Engineer: The target is the ferredoxin subunit of a bacterial 3-phenylpropionate/cinnamic acid dioxygenase. Its site is mostly loops, and the binder is an antibody Fv.

Target sequence: MGKIKVLNIDDLDNNQSKVINVEDKEIAVFNVDGEFFAIDDKCSHADESLSEGEVYDCKVECPAHGAEFDLKTGEALTPPASKGVTCYKTTTDENSIYIEVEKDA

Starting antibody: VH: QVQLVQSGAEVKKPGASVKVSCKASGYTYTYAIMHWVRQAPGQGLEWMGYIKMWSDHASYHQNFKDRVTMTRDTSISTAYMELSRLRSDDTAVYYCARVDLYEGSPPTKLIWGQGTTVTVSS VL: DIVMSQSPSSLSASVGDRVTITCKSSQSLYDSYYGVNYLAWYQQKPGKSPKLLIYWGTSLESGVPDRFSGSGSGTDFTLTISSLQPEDFATYYCQQEYVPLTFGQGTKLEIK

Here is the predicted structure of the unmutated complex.
């Protein structure tokens, strides 16, 4: 149950995303109409960055071939992806965005 | 094997709209992407956009974004491309091209429709 | 968009000749996850839709004669016809399969 500050709120505008590095993991952080979501940045089915993907209906589309991932859970919603990506719980205070990082299982 | 059959040739005046259909036959698979590609006389192939056949999501090339609408009717396995405010340089053959997405596999080859000739002349 | 640069734009050749056509992409088409290059070659004759010859850079499509071969990886690709036949006079396109799809400008192969 460790919360790590990853961004200032002002660093991530609405409908934007950024990749951050936490403990050697690249994590994509999304601002979706004022709600923040965090998932692994690497697509589970291609060598592509999910932070560069199109976002709609609280999903992100991998830029390679259109696999969709749920931003709330990291679940793979469509082929070609078969496995989801890790989803990280996000919290905010008035100035900052935090990601909850659990110890490795 | 899936076959794609497109609607027939169209002749239009500048300013009009055209709606081209593309029906998949043989079988239907949920997770398909239908691309639309056009080819002007004597020219190369130009990608216009795609629609995901399992959803309402379409993505358009910037050059067409304000004039094109791509839709689908899954009950008859058909995709549509509508291009508005036609100009003479929209004269082309319009192709649909389908790819099926399978879990854990790289995308397969495109299957092409036969093409629909659209002629825009005053 | 990934720019596909195809060369030559036209080529004259005789039946029996060995012909090569090249295609360069502005970024790598190699997918290390599946171990393939997302690059296809098409043949197109007037009034017809493109016909797939080669997919994934080097894989020959079913029913395509083995005089056609694809080679290359990453950004540099070659289509080879080892012994040209009369039915091979056509226009050839390379195409990358990431979105948005992009095509080479085409190579018109004409009888000498």
């Amino acid at each position: 149950m460790g919360k790590i500050k990853v961004l200032n709120i002002d660093d991530l505008d609405n409908n934007q995303s950024k990749v951050i590095n936490v403990e050697d993991k690249e994590i994509a952080v999304f601002n979706v109409d004022g709600e923040f979501f965090a998932i692994d940045d690497k697509c589970s089915h291609a060598d592509e960055s999910l932070s560069e993907g199109e976002v709609y209906d609280c999903k992100v589309e991998c830029p390679a071939h259109g696999a969709e991932f749920d931003l709330k859970t990291g679940e793979a919603l469509t082929p070609p992806a078969s496995k989801g990506v890790t989803c990280y719980k996000t919290t905010t205070d008035e100035n900052s965005i935090y990601i909850e990082v659990e110890k490795d299982a | 094997q899936v076959q794609l059959v497109q609607s027939g040739a169209e002749v239009k005046k500048p300013g009009a709209s055209v709606k081209v259909s593309c029906k998949a036959s043989g079988y239907t698979y949920t997770y398909a992407i239908m691309h639309w590609v056009r080819q002007a006389p004597g020219q190369g192939l130009e990608w216009m956009g795609y629609i995901k056949m399992w959803s309402d999501h379409a993505s358009y090339h910037q050059n067409f974004k304000d004039r094109v609408t791509m839709t689908r009717d899954t009950s008859i396995s058909t995709a549509y491309m509508e291009l508005s405010r036609l100009r003479s340089d929209d004269t082309a053959v319009y192709y649909c091209a389908r790819v099926d997405l399978y879990e854990g596999s790289p995308p397969t080859k495109l299957i092409w429709g036969q093409g629909t000739t659209v002629t825009v002349s005053s | 968009d990934i720019v596909m640069s195809q060369s030559p734009s036209s080529l004259s050749a005789s039946v029996g000749d060995r012909v090569t056509i090249t295609c360069k992409s502005s970024q790598s088409l190699y997918d290390s996850y599946y171990g393939v290059n997302y690059l296809a070659w098409y043949q197109q004759k007037p009034g017809k839709s493109p016909k797939l010859l080669i997919y994934w850079g080097t894989s020959l499509e079913s029913g395509v004669p083995d005089r056609f071969s694809g080679s290359g990886s990453g950004t540099d690709f070659t289509l080879t016809i080892s012994s040209l036949q009369p039915e091979d006079f056509a226009t050839y396109y390379c195409q990358q399969e990431y979105v948005p799809l992009t095509f080479g400008q085409g190579t018109k192969l004409e009888i000498k």

Analyst: The site combines acidic residues, including Glu48, Glu54 and Glu61, with His45, His65 and a Pro79-Pro80 patch. Numbering is sequential along each chain. Every structure and binding effect here is computed, not measured.

Engineer: Call the best design so far the template. Heavy-chain Ser105 only grazes target Pro80. Any binding benefit from glycine in its place?

Analyst: No predicted benefit, no harm. Glycine grazes the same proline, so the hydroxyl seems dispensable. The template stays.

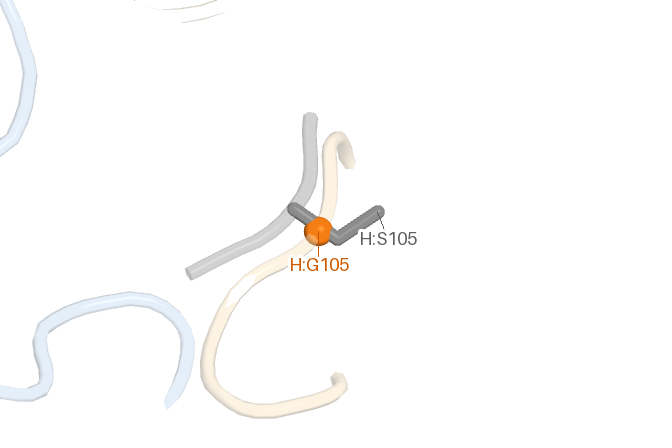
Glycine in place of heavy-chain Ser105, with old side chains gray, new ones orange and target residues, when close enough to appear, blue. Throughout, dashed lines are the polar contacts of just the one model drawn; the text counts only contacts that most of the models share.

Engineer: Next come glutamine in place of heavy-chain Val99, which lacks lasting contact, and aspartate in place of heavy-chain Gly104, which hydrogen-bonds backbone to backbone with target Pro80. Does this at least equal the template?

Analyst: Yes, it matches it in prediction, without replacing it. Glutamine stays unengaged, while aspartate keeps the backbone bond and adds a hydrogen bond to target Ser82, with no evident net gain.

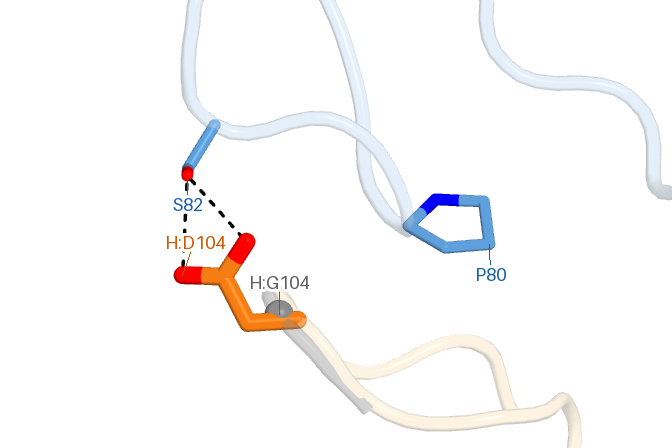
Aspartate in place of heavy-chain Gly104, beside target Pro80 and Ser82.

Engineer: Light-chain Pro100 makes no consistent contact. Is binding worse with lysine in its place?

Analyst: No, it is predicted to be better, and this becomes the template. Lysine forms a salt bridge with target Glu54, so complementing that negative charge probably helps.

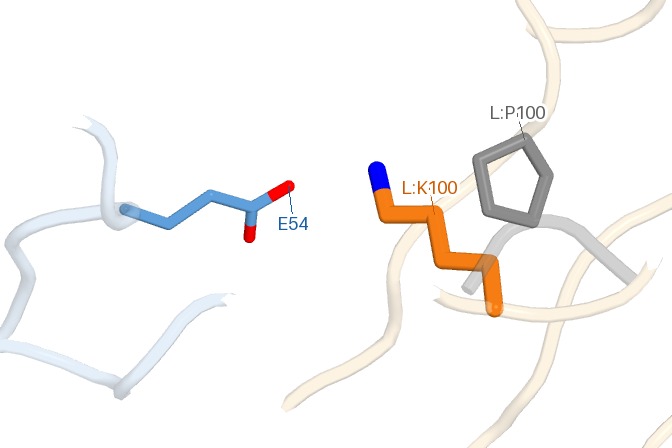
Lysine in place of light-chain Pro100, beside target Glu54.

Engineer: Heavy-chain His57 hydrogen-bonds to target Glu54 and rests against Tyr56; light-chain Gln27 brushes target Glu48. Could methionine and lysine in their respective places boost binding?

Analyst: No, they likely reduce it in the model, so both are dropped. Lysine pairs with target Glu48, but methionine offers only packing. Target Glu54 loses its bonds to heavy-chain residues 57 and 59 and light-chain Lys100, which may outweigh the new pairing.

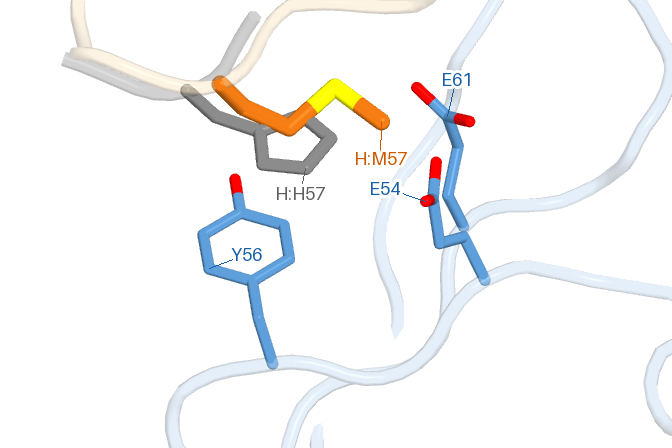
Methionine in place of heavy-chain His57, beside target Glu54, Tyr56 and Glu61.

Engineer: Light-chain Tyr33 leans on target His45. Glutamine in its place would impair recognition. True?

Analyst: Not true; predicted recognition stays steady, as does the template. Glutamine meets the same histidine, suggesting an aromatic ring is optional.

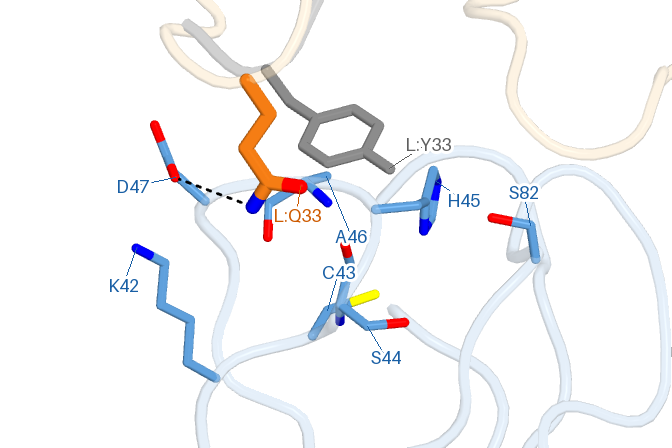
Glutamine in place of light-chain Tyr33, beside the target loop around His45.

Engineer: Any benefit from lysine in place of that same tyrosine?

Analyst: None predicted, and no harm, so tyrosine remains. Lysine trades the histidine packing for a hydrogen bond to the backbone of target Ser44, apparently an even exchange.

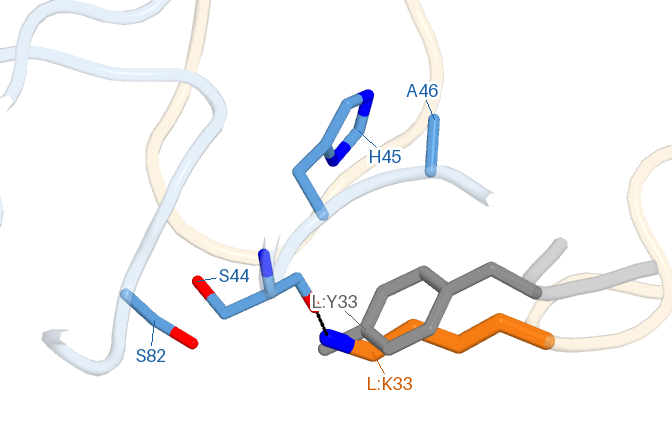
Lysine in place of light-chain Tyr33, beside target Ser44, His45 and Ala46.

Engineer: Light-chain Leu101 has no stable contact. With proline in its place, is the design at least as good as the template?

Analyst: Yes, it is predicted to surpass it, and takes over. Proline makes no stable contact either, but light-chain Tyr38 and Tyr98 gain hydrogen bonds to target His65 and Glu48, respectively, while some other contacts lapse. Its rigid ring may hold the loop in a more suitable shape.

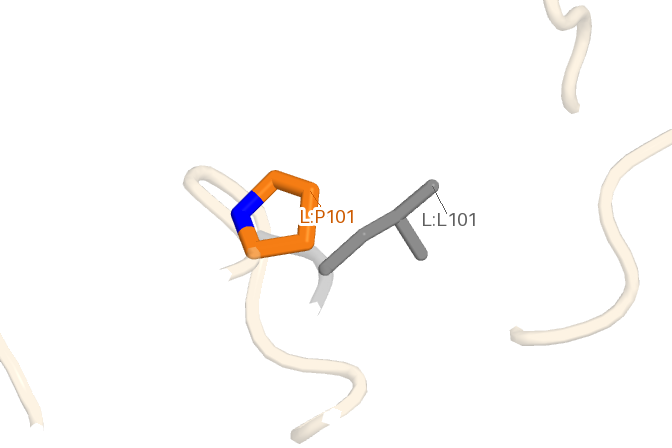
Proline in place of light-chain Leu101.

Engineer: Now glycine in place of heavy-chain Ser105, near target Pro80, accompanies glutamine in place of light-chain Tyr38, which touches and hydrogen-bonds to target His65. Is this worse?

Analyst: No, modelled binding is better, and both mutations carry forward. Glutamine bonds to target His65 and the Ala64 backbone, and light-chain Asp31 also bonds to that histidine, though heavy-chain Gly104 loses its backbone bond. The slimmer amide may fit this loop better; glycine alone makes no difference on the starting design.

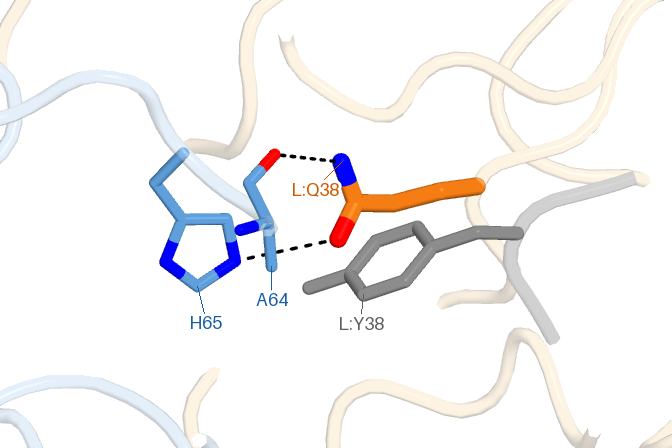
Glutamine in place of light-chain Tyr38, beside target Ala64 and His65.

Engineer: Take tyrosine in place of heavy-chain His57, the partner of target Glu54 and Tyr56, plus isoleucine in place of light-chain Glu97, which skims target Ala64. Could they boost binding?

Analyst: No, they are expected to reduce it, and neither stays. Tyrosine keeps both partners and isoleucine hardly reaches the target. However, light-chain Asp31 loses its bond to target His65, and light-chain Gln38 its bond to target Ala64, possibly explaining the decline.

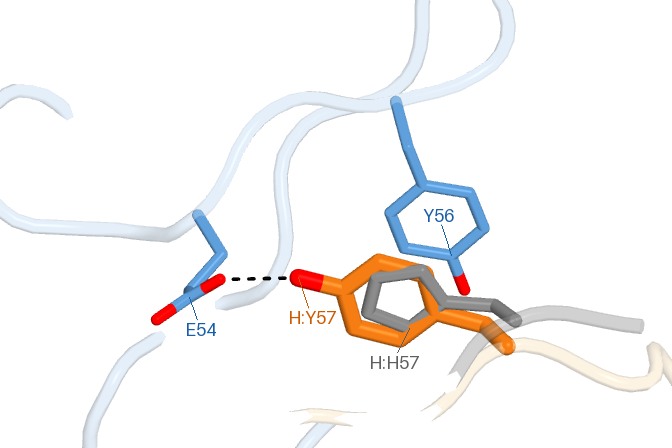
Tyrosine in place of heavy-chain His57, beside target Glu54 and Tyr56.

Engineer: Heavy-chain Leu101 covers target Pro79 and Pro80, and light-chain Tyr33 meets target His45. Valine and lysine in their respective places would impair recognition. True?

Analyst: True, predicted recognition suffers, so the template stands. Both keep those partners, but light-chain Tyr34 and Tyr98 lose some packing. Since lysine alone is tolerated on an earlier template, the shorter valine is suspect, though not isolated.

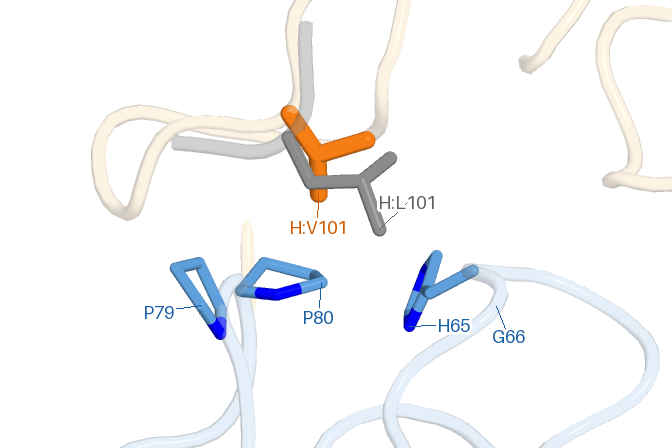
Valine in place of heavy-chain Leu101, beside target His65, Pro79 and Pro80.

Engineer: Light-chain Val99 nestles against target Glu61, Pro63 and Gly66, with backbone bonds to Pro63 and Ala64. Any benefit from tryptophan in its place?

Analyst: None. It's a predicted liability and is discarded. Tryptophan hydrogen-bonds to target Glu61 but loses the packing and backbone bond at Pro63. Its bulk probably disturbs the close backbone fit.

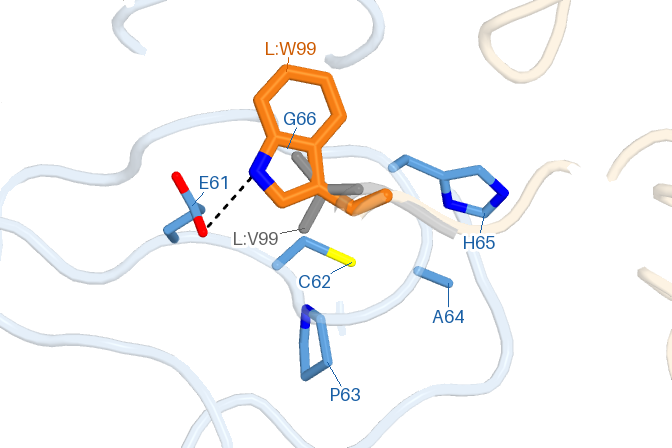
Tryptophan in place of light-chain Val99, beside target Glu61 through Gly66.

Engineer: Light-chain Tyr98 lies against target Glu48, Pro63 and Ala64. I need to match the template. Does histidine in its place clear that bar?

Analyst: Yes, it matches it in the model, though tyrosine stays. The smaller ring retains only target Ala64, suggesting the other contacts contribute little.

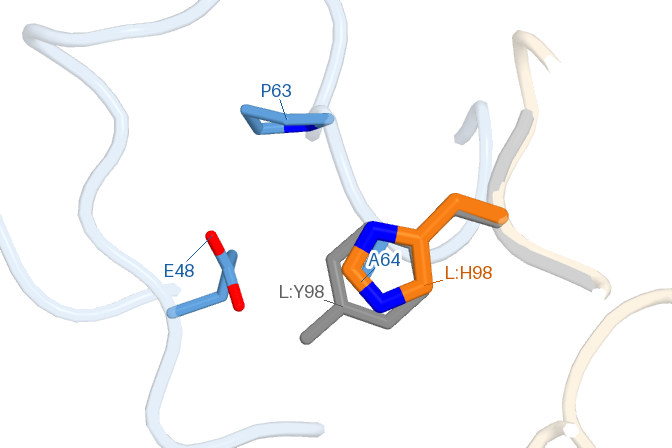
Histidine in place of light-chain Tyr98, beside target Glu48, Pro63 and Ala64.

Engineer: Heavy-chain Tyr31 sits on target Thr78 and Pro79. Is phenylalanine in its place worse?

Analyst: No, it is predicted to be equivalent, leaving the template unchanged. Both contacts persist, so the hydroxyl appears unnecessary.

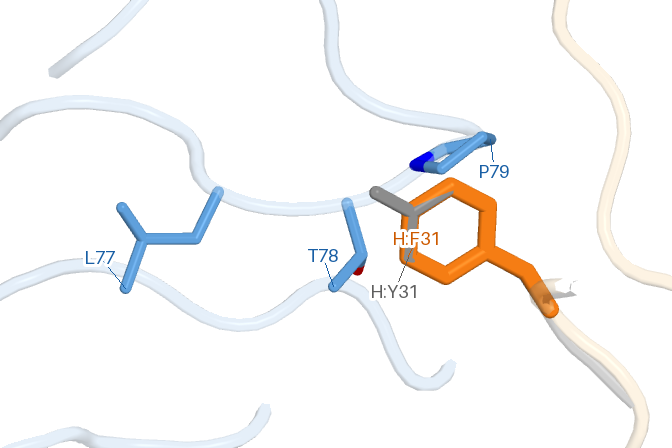
Phenylalanine in place of heavy-chain Tyr31, beside target Leu77, Thr78 and Pro79.

Engineer: Light-chain Ser32 hydrogen-bonds to target Asp47. Could asparagine in its place boost binding?

Analyst: No, computed binding stays level, and serine remains. Asparagine scarcely reaches that aspartate, so the lost bond may be worth little, perhaps because water competes for it.

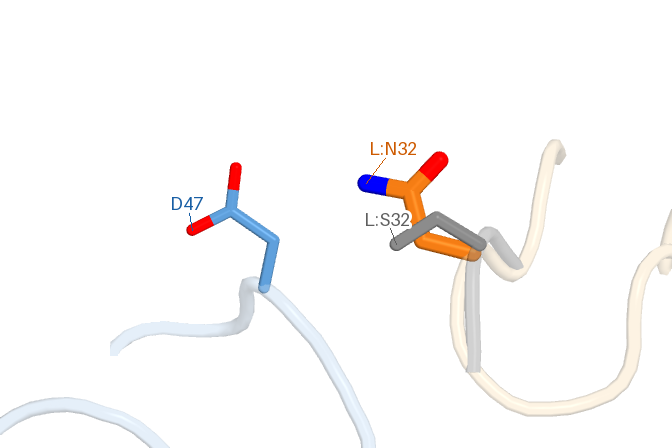
Asparagine in place of light-chain Ser32, beside target Asp47.

Engineer: Tyrosine alone in place of heavy-chain His57, against target Glu54 and Tyr56, would impair recognition. True?

Analyst: Not true; modelled recognition holds steady, and histidine stays. Tyrosine preserves the hydrogen bond to target Glu54 that methionine lacks. This points to isoleucine at light-chain 97 as the likelier problem in the earlier pair.

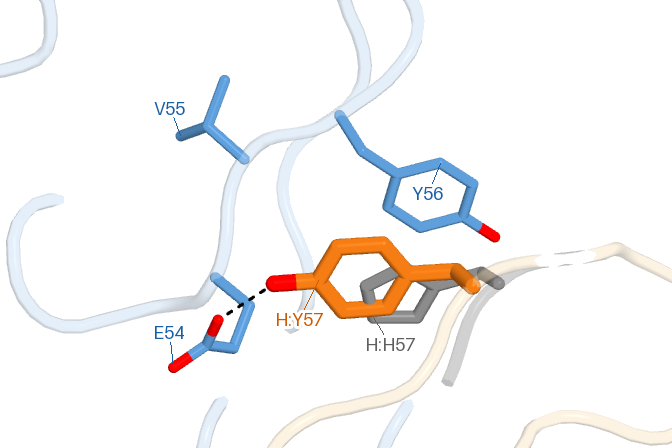
Tyrosine in place of heavy-chain His57, beside target Glu54, Val55 and Tyr56.

Engineer: Heavy-chain Pro107 touches target His65, and light-chain Tyr98 touches target Glu48, Pro63 and Ala64. Any benefit from asparagine and arginine in their respective places?

Analyst: Neither benefit nor harm is predicted, so neither is adopted. Arginine forms a salt bridge with target Glu48, while asparagine leaves target His65 and merely brushes Pro80. Gain and loss may cancel, or both may be small.

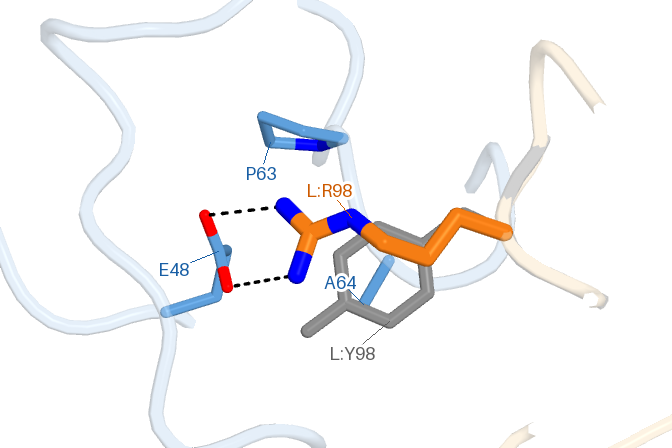
Arginine in place of light-chain Tyr98, beside target Glu48, Pro63 and Ala64.

Engineer: Heavy-chain Ser59 hydrogen-bonds to target Glu54. Does proline in its place at least equal the template?

Analyst: No, predicted binding falls short, so serine is kept. Proline touches the glutamate but cannot donate a hydrogen bond, and may also strain the backbone.

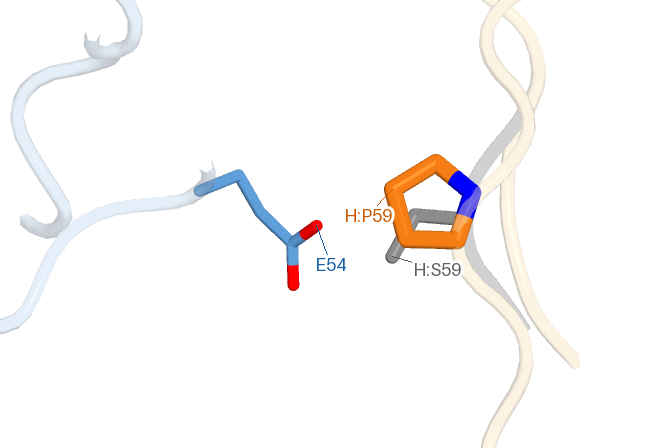
Proline in place of heavy-chain Ser59, beside target Glu54.

Engineer: Heavy-chain Gly105 just skims target Pro80. Is the design worse with serine back in its place?

Analyst: No, predicted binding is equivalent, and glycine stays. Serine also skims that proline, and heavy-chain Gly104 regains its backbone bond. This supports light-chain Gln38 as the source of the earlier joint gain.

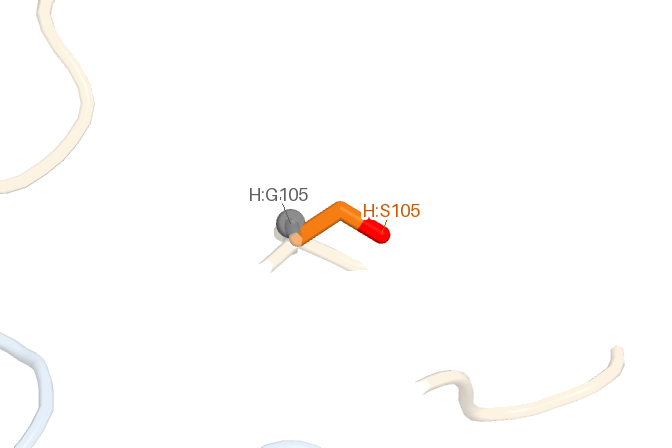
Serine in place of heavy-chain Gly105.

Engineer: Which design is best overall?

Analyst: The one with glycine in place of heavy-chain Ser105, and glutamine, lysine and proline in place of light-chain Tyr38, Pro100 and Leu101. It is predicted to bind far better than the start, with a confidently modelled interface.

Final antibody: VH: QVQLVQSGAEVKKPGASVKVSCKASGYTYTYAIMHWVRQAPGQGLEWMGYIKMWSDHASYHQNFKDRVTMTRDTSISTAYMELSRLRSDDTAVYYCARVDLYEGGPPTKLIWGQGTTVTVSS VL: DIVMSQSPSSLSASVGDRVTITCKSSQSLYDSYYGVNQLAWYQQKPGKSPKLLIYWGTSLESGVPDRFSGSGSGTDFTLTISSLQPEDFATYYCQQEYVKPTFGQGTKLEIK

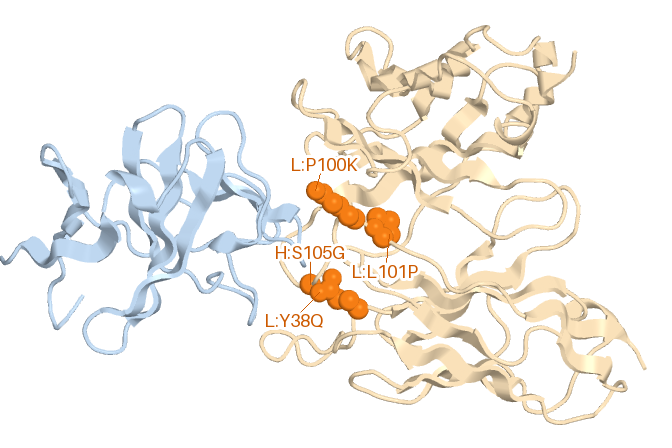
The final complex, with the target pale blue, the antibody pale orange and the changed side chains as orange spheres.

Engineer: What does this target want from a binder?

Analyst: The predictions favor positive charges and hydrogen-bond donors around target Glu54: light-chain Lys100, heavy-chain Ser59, and histidine or tyrosine at heavy-chain 57. Heavy-chain Lys52, never varied, pairs with target Glu61 and Glu68.

Along target Pro63 to His65, they favor a close fit from compact light-chain Val99 and polar Gln38, probably supported by light-chain Pro101. Target Thr78 to Pro80 takes nonpolar cover from heavy-chain Trp54, Leu101 and an aromatic ring at heavy-chain 31. Light-chain positions 32, 33 and 98 and heavy-chain 105 allow some variation.

The predictions argue against removing donors near target Glu54 or adding bulk at light-chain 99 and, less certainly, against isoleucine at light-chain 97 or shortening heavy-chain Leu101.